Researcher: The target is an ABM domain-containing protein from Sphingomonadales: MQNLVFVRFFPKEGAFDRVKAILETMVENTRTEPGCLVYDLYEVKDPEGNGGVLGLVEQYRDDAALLAHREYQYYKDYRATIMDYLRAPIEVNLLNPIDVR

The starting binder is a nanobody, numbered sequentially along its chain: QVQLQESGGGLVQAGGSLRLSCAASGRGFRMKFMGWYRQAPGKERELVATIFSDGSTDYADSVRGRFTIARDNAKNTVYLQMNSLNPEDTAVYYCNANYLNLGTGGVRNYWGQGTQVTVSS

Modelled complex:
């Protein structure tokens, strides 16, 4: 099973759209990578409908593709840049399949 | 490299107005957003106003209706018109911009040096 990654971003008050704009550029860039299978951007809401959190669902062909993704200059630029607008560290979850179709 | 130059700060009486300017220089870059933060003594830096590449804007609740952000694309300059100023608006105001580097495809943040706004009662 390929690497599936779930990522959450926690914008500072008022910075949701700034974080979104930065991540939209990452979507465009990352989808050009040969090893990228999925790179999709979401607003993450709780069951009451409260938002303000951005999420990425990412999938790569293998571990090598995930490592390659992190070596692009646009990746390094985004990681250095986005922290200015976040109230908490980026949450990265690597998902191992247990029962997927 | 993008350089940001702020101007327009100063001392003003309560109820008065000021207009801040932030001029961006540099080639091979495309704006994603520009705007203003402020930091009052003893307080955290807070977002004031943003303008995006599509022309949409957003404002902090504390300034909505009193401040207006606008862009002159020809001069690559963003303005913050500040009306009905009160002493609580006293702060150092910082220009902030996020630009796409057309050569690398990455986005970078740029910050001005800050300009003091002081509102006396």
């Amino acid at each position: 099973m390929q690497n599936l990654v779930f990522v959450r971003f926690f914008p500072k008050e008022g910075a949701f759209d700034r974080v979104k704009a930065i991540l939209e550029t990452m979507v465009e860039n990352t989808r050009t990578e040969p090893g990228c299978l999925v790179y999709d951007l979401y607003e993450v809401k709780d069951p009451e409908g409260n938002g303000g959190v951005l999420g990425l669902v990412e999938q790569y062909r293998d571990d090598a593709a995930l490592l390659a993704h992190r070596e692009y200059q646009y990746y390094k630029d985004y990681r250095a840049t986005i922290m200015d607008y976040l109230r908490a560290p980026i949450e990265v979850n690597l998902l191992n399949p247990i029962d997927v179709r | 490299q993008v350089q940001l130059q702020e101007s327009g700060g100063g001392l003003v009486q309560a109820g008065g107005s000021l207009r801040l300017s932030c001029a961006a220089s540099g080639r091979g870059f495309r704006m994603k957003f520009m705007g203003w933060y402020r930091q009052a003594p003893g307080k955290e830096r807070e977002l004031v106003a943003t303008i995006f590449s599509d022309g949409s804007t957003d404002y902090a609740d504390s300034v909505r209706g009193r401040f207006t952000i606008a862009r002159d694309n020809a001069k690559n300059t963003v303005y913050l018109q500040m009306n009905s100023l009160n002493p609580e608006d006293t702060a150092v105001y910082y220009c902030n911009a996020n630009y796409l580097n057309l050569g690398t495809g990455g986005v970078r943040n740029y910050w001005g040096q800050g300009t003091q706004v002081t509102v006396s009662s």

Where do they meet?

Modeller: On a mostly helical patch. The nanobody's F33 lies against target R18, A21, I22 and Y85, while its T50, F52 and N96 also gather around R18. CDR3 reaches across to target N29, D77, T81 and D84. Every structure and binding outcome here is computed, not measured.

Researcher: Each round builds on the parent, the best design so far. How would N98V change the interaction?

Modeller: It likely wouldn't, so the parent stays. In CDR3, N98 only grazes target I22 and T81, whereas valine packs against T81 and Y85. Meanwhile binder V107 trades I22 for Y78 and T81, and N109 loses a hydrogen bond to T81's backbone. The gains and losses may cancel.

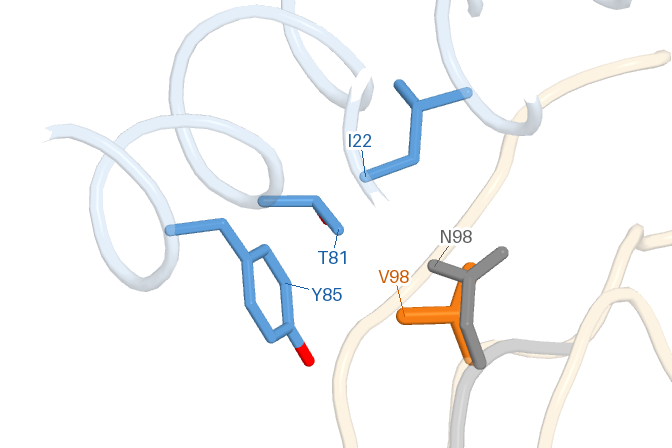
N98V beside target I22, T81 and Y85, with the old side chain gray, the new one orange and target residues blue. Only one of the repeated predictions is pictured each time, with dashes for its possible hydrogen bonds; the text follows the consensus of the predictions, so the two can differ.

Researcher: How does G35H+N96D affect affinity?

Modeller: It probably lowers it sharply, and no reliable pose emerges. G35 in CDR1 sits at the edge of target R18, and N96 in CDR3 hydrogen-bonds to R18 and Y85. Aspartate could complement arginine, but histidine may crowd the space glycine leaves. This round cannot separate the two.

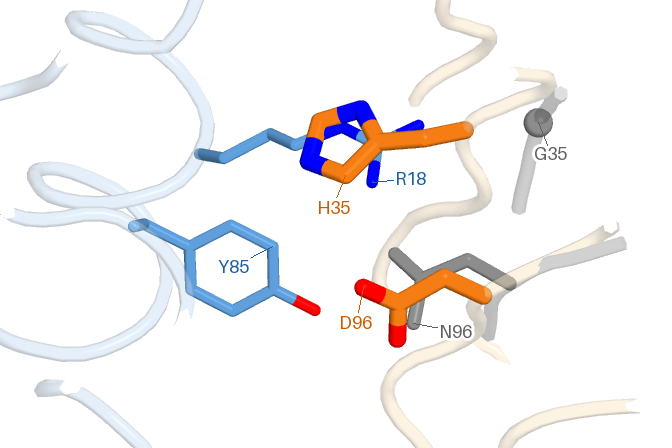
G35H+N96D laid onto the parent's pose, near target R18 and Y85.

Researcher: Does F52S do anything to binding?

Modeller: Yes, it is predicted to weaken it greatly. The CDR2 phenylalanine rests on target D17 and R18, while serine makes no lasting contact. Binder F33 also shifts toward D17, away from I22 and Y85. The large ring seems both to cover the target and to hold its neighbour in place.

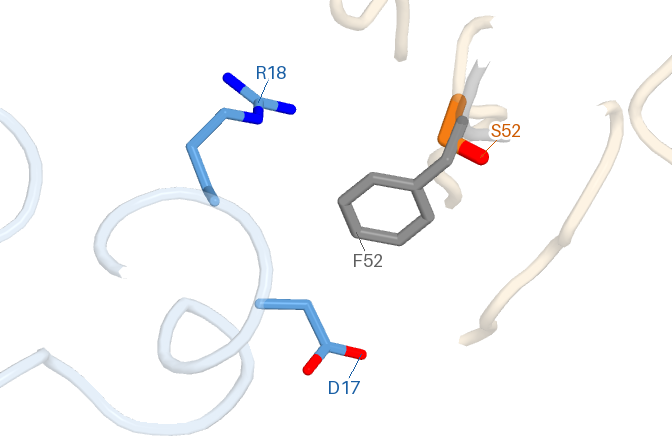
F52S beside target D17 and R18.

Researcher: Is the F52Y+T104L variant predicted to bind more strongly?

Modeller: No, it appears far weaker. Tyrosine keeps the packing on target D17 and R18 and adds a hydrogen bond to R18's backbone. In CDR3, T104 rests on target Q73, while leucine only brushes Y74. These modest differences don't explain so large a drop.

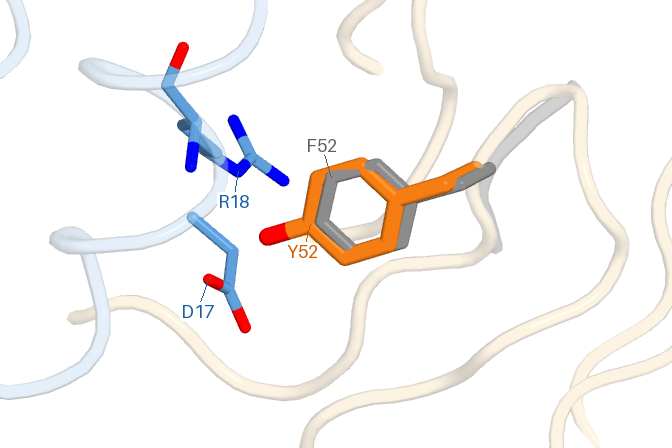
F52Y beside target D17 and R18.

Researcher: How would M34W+G35Y change the interaction?

Modeller: It would be expected to weaken it severely, leaving no trustworthy pose. Both CDR1 residues have only marginal contact with target R18. Two large aromatics may overfill this region or disturb the nanobody's fold. Little contact need not mean spare room.

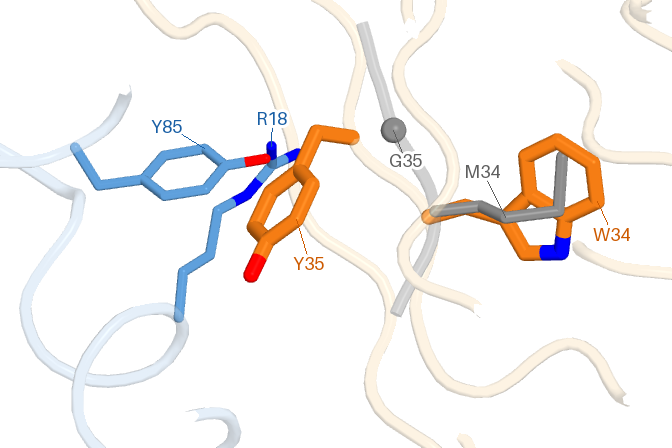
M34W+G35Y laid onto the parent's pose, near target R18 and Y85.

Researcher: What does G105S+R108K do to affinity?

Modeller: It probably raises it, and this becomes the parent. In CDR3, serine keeps glycine's backbone hydrogen bond to target N29. Lysine still packs on target D77 but lacks arginine's salt bridge, and binder A49 gains a backbone hydrogen bond to R18. Serine might steady the loop, though neither change can be credited alone.

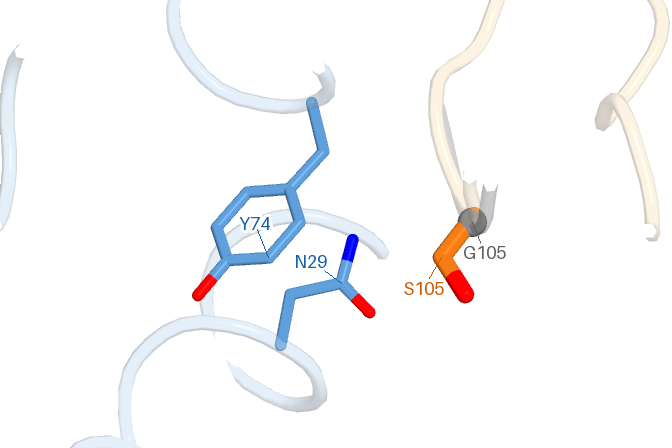
G105S beside target N29 and Y74.

Researcher: Does F33Y+N96L affect binding at all?

Modeller: Yes, the prediction is much weaker binding, without a dependable pose. Tyrosine adds a hydroxyl where F33 fits among target R18, A21, I22 and Y85. Leucine cannot make N96's hydrogen bonds to R18 and Y85. Either could leave a polar group buried without a partner.

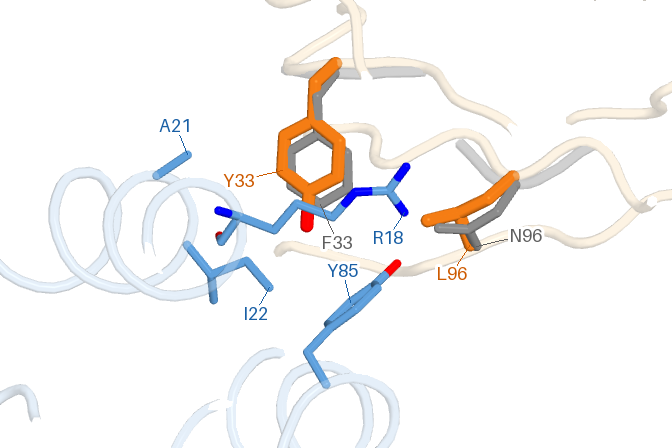
F33Y+N96L laid onto the parent's pose, near target R18, A21, I22 and Y85.

Researcher: Is F52Y+S105N predicted to bind more tightly?

Modeller: No, it appears much weaker, and its placement is uncertain. In the parent, F52 covers target D17, R18 and A21, and the backbone of S105 bonds to N29. Both replacements are larger. Tyrosine at 52 has now featured in two large drops, which is suggestive, but it had company each time.

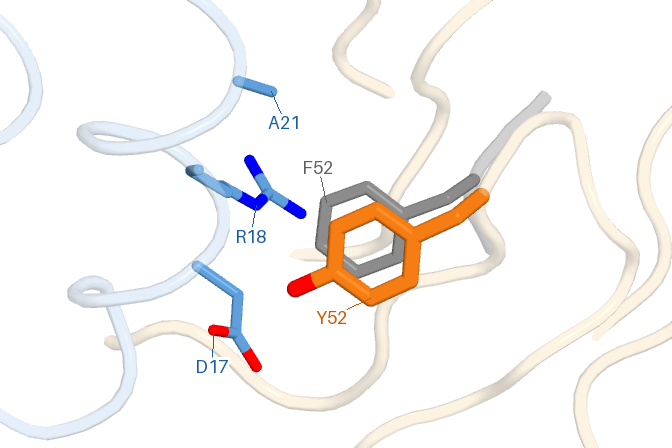
F52Y laid onto the parent's pose, near target D17, R18 and A21.

Researcher: How would S105L+G106Y alter the interaction?

Modeller: It would likely weaken it greatly, and no convincing pose remains. S105 holds the CDR3 backbone to target N29, while G106 skims Y74 and D77. Bulky side chains may not fit this close to the target, and losing glycine could restrict the loop's shape.

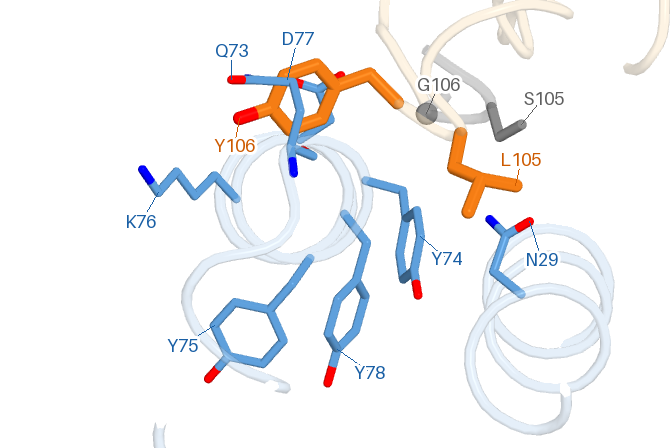
S105L+G106Y laid onto the parent's pose, near target N29, Y74, D77 and Y78.

Researcher: How does T50P+D58E change affinity?

Modeller: It probably cuts it drastically, with no reliable pose. In CDR2, T50 packs on and hydrogen-bonds to target R18. Proline removes its hydroxyl and may distort the strand. Binder D58 lies near target D17, also negative, and glutamate would not relieve that repulsion.

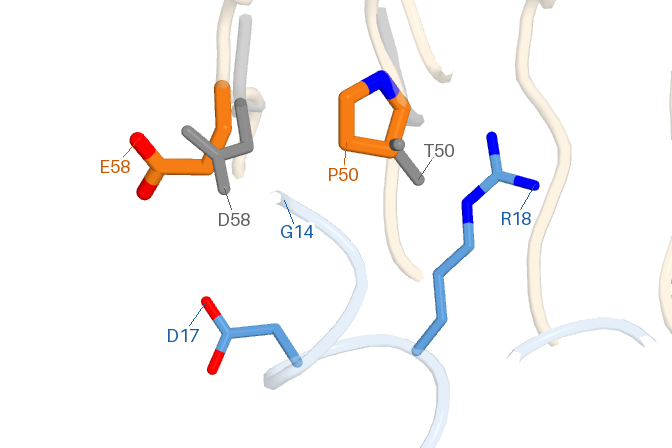
T50P+D58E laid onto the parent's pose, near target G14, D17 and R18.

Researcher: Does S105Y+K108Q do anything to binding?

Modeller: Yes, modelled binding weakens greatly and the pose becomes doubtful. Tyrosine puts a large ring where S105 approaches target N29, and glutamine removes the positive charge that K108 holds against D77. Crowding at 105 would fit the earlier leucine and asparagine variants, though none isolates it.

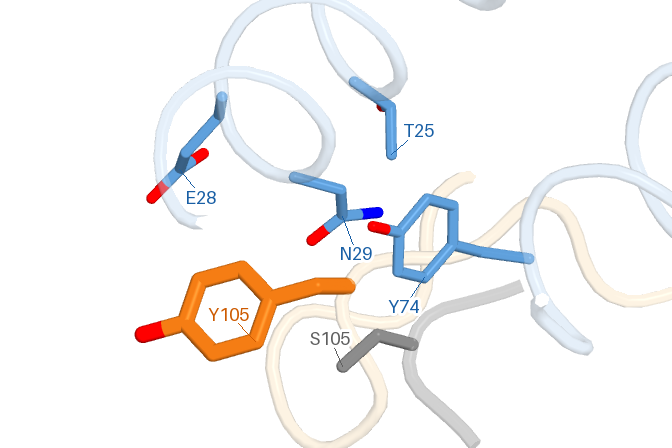
S105Y beside target T25, E28, N29 and Y74.

Researcher: Is the K32V+N98V variant predicted to bind more strongly?

Modeller: Yes, it appears to, and it becomes the parent. In CDR1, K32's hydrogen bond to target T25 gives way to valine packing on A21 and T25. V98 packs on target I22, T81 and Y85, which asparagine hardly reached. Binder R30 gains a salt bridge to E28, L100 meets T25 and S105 meets Y74, although the A49 bond and some packing on Y85 go.

Small nonpolar side chains seem to suit this largely uncharged surface. N98V alone was neutral in an earlier parent, so the gain may come from K32V or from the combination.

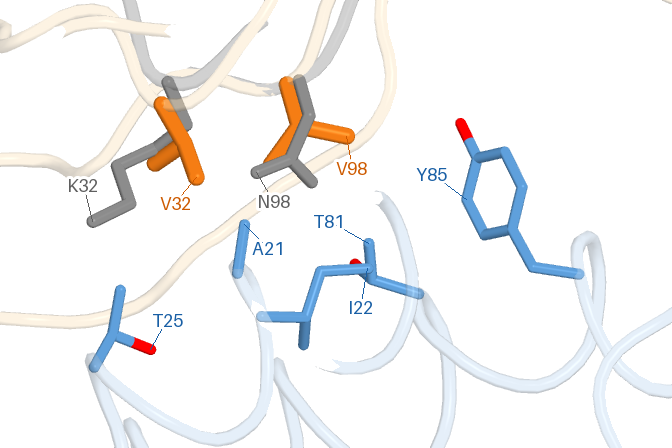
K32V+N98V beside target A21, I22, T25, T81 and Y85.

Researcher: How would N96F+T104M change the interaction?

Modeller: It would be expected to weaken it badly, with no credible pose. T104 has only slight contact with target Y74 and D77, whereas N96 hydrogen-bonds to R18 and Y85. Phenylalanine, like leucine earlier, cannot supply those bonds. I suspect 96 needs a polar group, though methionine may contribute.

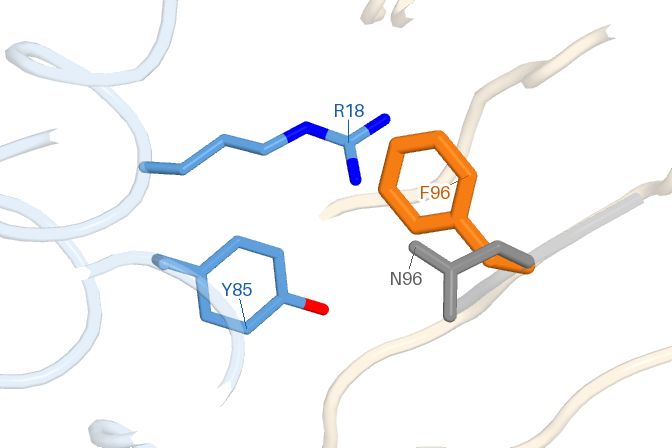
N96F laid onto the parent's pose, near target R18 and Y85.

Researcher: How does F33M+S105N affect affinity?

Modeller: It probably lowers it a great deal. Methionine keeps target R18, I22 and Y85 but loses A21. Asparagine retains the backbone bond to N29 without serine's packing on Y74. Despite a few new contacts elsewhere, binder R30 loses its salt bridge and L100 leaves T25. A flexible chain may fill the site at 33 less well than a flat ring.

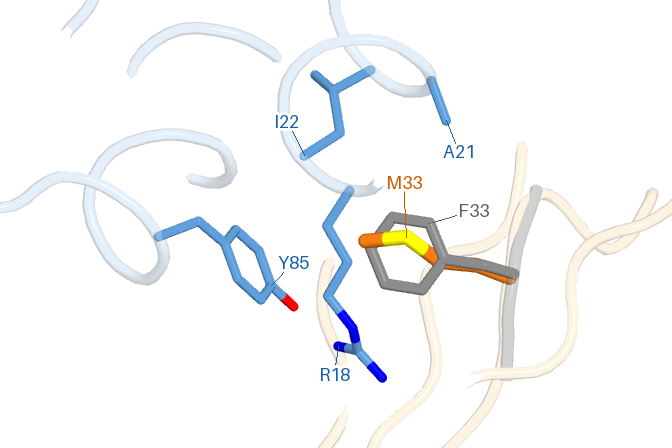
F33M beside target R18, A21, I22 and Y85.

Researcher: Does R30K+F33Y make any difference to binding?

Modeller: Yes, it is predicted to weaken it sharply, leaving the pose unresolved. Lysine keeps the charge that R30 in CDR1 offers target E28, but has less reach. Tyrosine again brings a hydroxyl into F33's site by A21 and I22. Two drops involving F33Y cast suspicion on it without settling the matter.

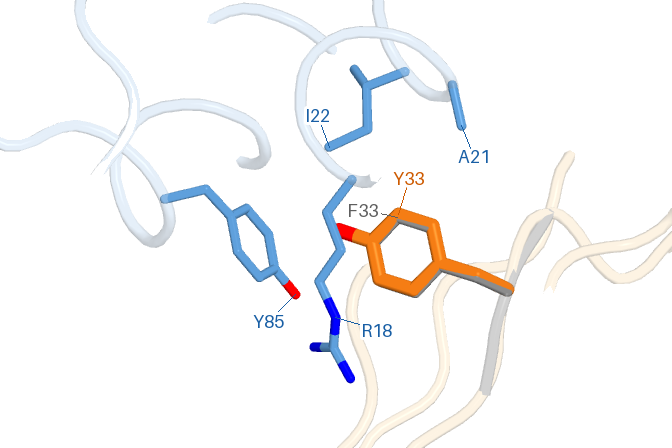
F33Y laid onto the parent's pose, near target R18, A21, I22 and Y85.

Researcher: Is V32I+K108G predicted to bind more strongly?

Modeller: No, it appears weaker. Isoleucine covers the same target residues as valine, A21 and T25. K108 only grazes D77 and T81 in this parent, and glycine grazes just T81. Yet binder L100, S105 and N109 each lose a contact, so glycine may loosen CDR3, or the larger isoleucine may nudge it aside.

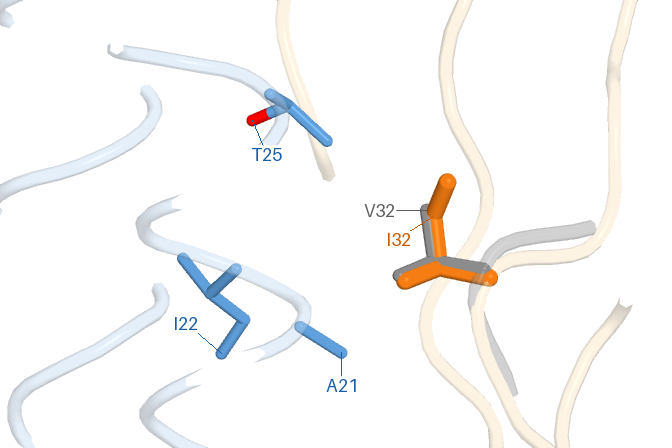
V32I beside target A21, I22 and T25.

Researcher: How would V107S+K108Q change the interaction?

Modeller: It would likely weaken it greatly. In CDR3, serine keeps the backbone hydrogen bond to target T81 but gives up valine's packing on T25, Y78 and T81. Glutamine gains packing and a hydrogen bond with D77, while binder F33 loses A21. A new polar contact seems poor compensation for the lost nonpolar packing.

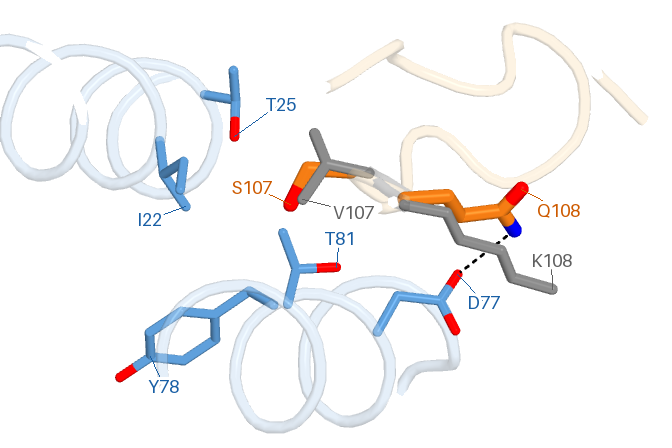
V107S+K108Q beside target I22, T25, D77, Y78 and T81.

Researcher: What does N96D do to affinity?

Modeller: It probably raises it, and the change is kept. Asparagine's hydrogen bonds to target R18 and Y85 are replaced by a salt bridge to R18. Aspartate is about the same size, so it plausibly supplies the opposite charge without crowding. The earlier drop with G35H+N96D may therefore reflect the histidine, although that parent also differed.

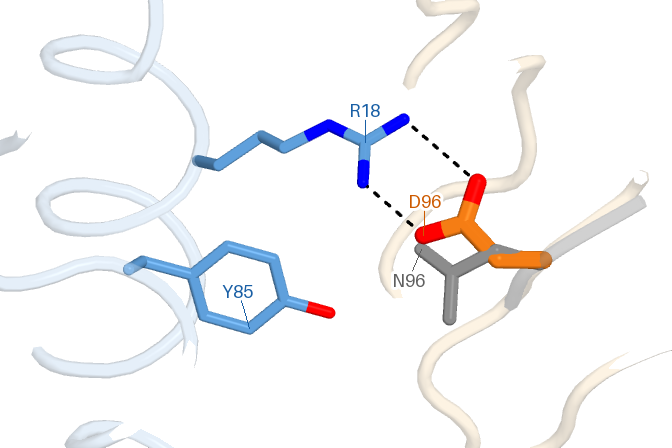
N96D beside target R18 and Y85.

Researcher: Which design comes out best overall?

Modeller: The one carrying K32V+N96D+N98V+G105S+R108K. It is predicted to bind far better than the start, with a confidently modelled interface.

Its sequence is: QVQLQESGGGLVQAGGSLRLSCAASGRGFRMVFMGWYRQAPGKERELVATIFSDGSTDYADSVRGRFTIARDNAKNTVYLQMNSLNPEDTAVYYCDAVYLNLGTSGVKNYWGQGTQVTVSS

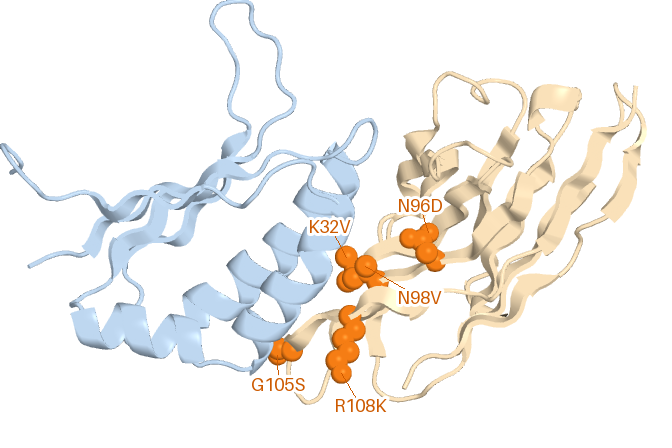
The whole final complex, with the target pale blue, the binder pale orange and side chains that differ from the start as orange spheres.

Researcher: What does this target want from a binder?

Modeller: The predictions favor surrounding target R18 with a small acidic side chain at binder 96, threonine's hydroxyl at 50, and phenylalanines at 33 and 52. Next to that, they favor compact nonpolar packing: valines at 32, 98 and 107, with L100, cover target A21, I22, T25, Y78, T81 and Y85. Polar contacts complete the rim, with binder R30 pairing with E28, the backbone of a small residue at 105 bonding to N29, and N109 bonding to D84 and Y85.

The clearest thing to avoid is shrinking F52 to serine. The predictions also disfavor bulk at binder 34, 35, 105 and 106, nonpolar residues at 96, proline at 50, serine at 107, and even close substitutes for either phenylalanine. Those warnings come from paired changes, so each is less certain on its own.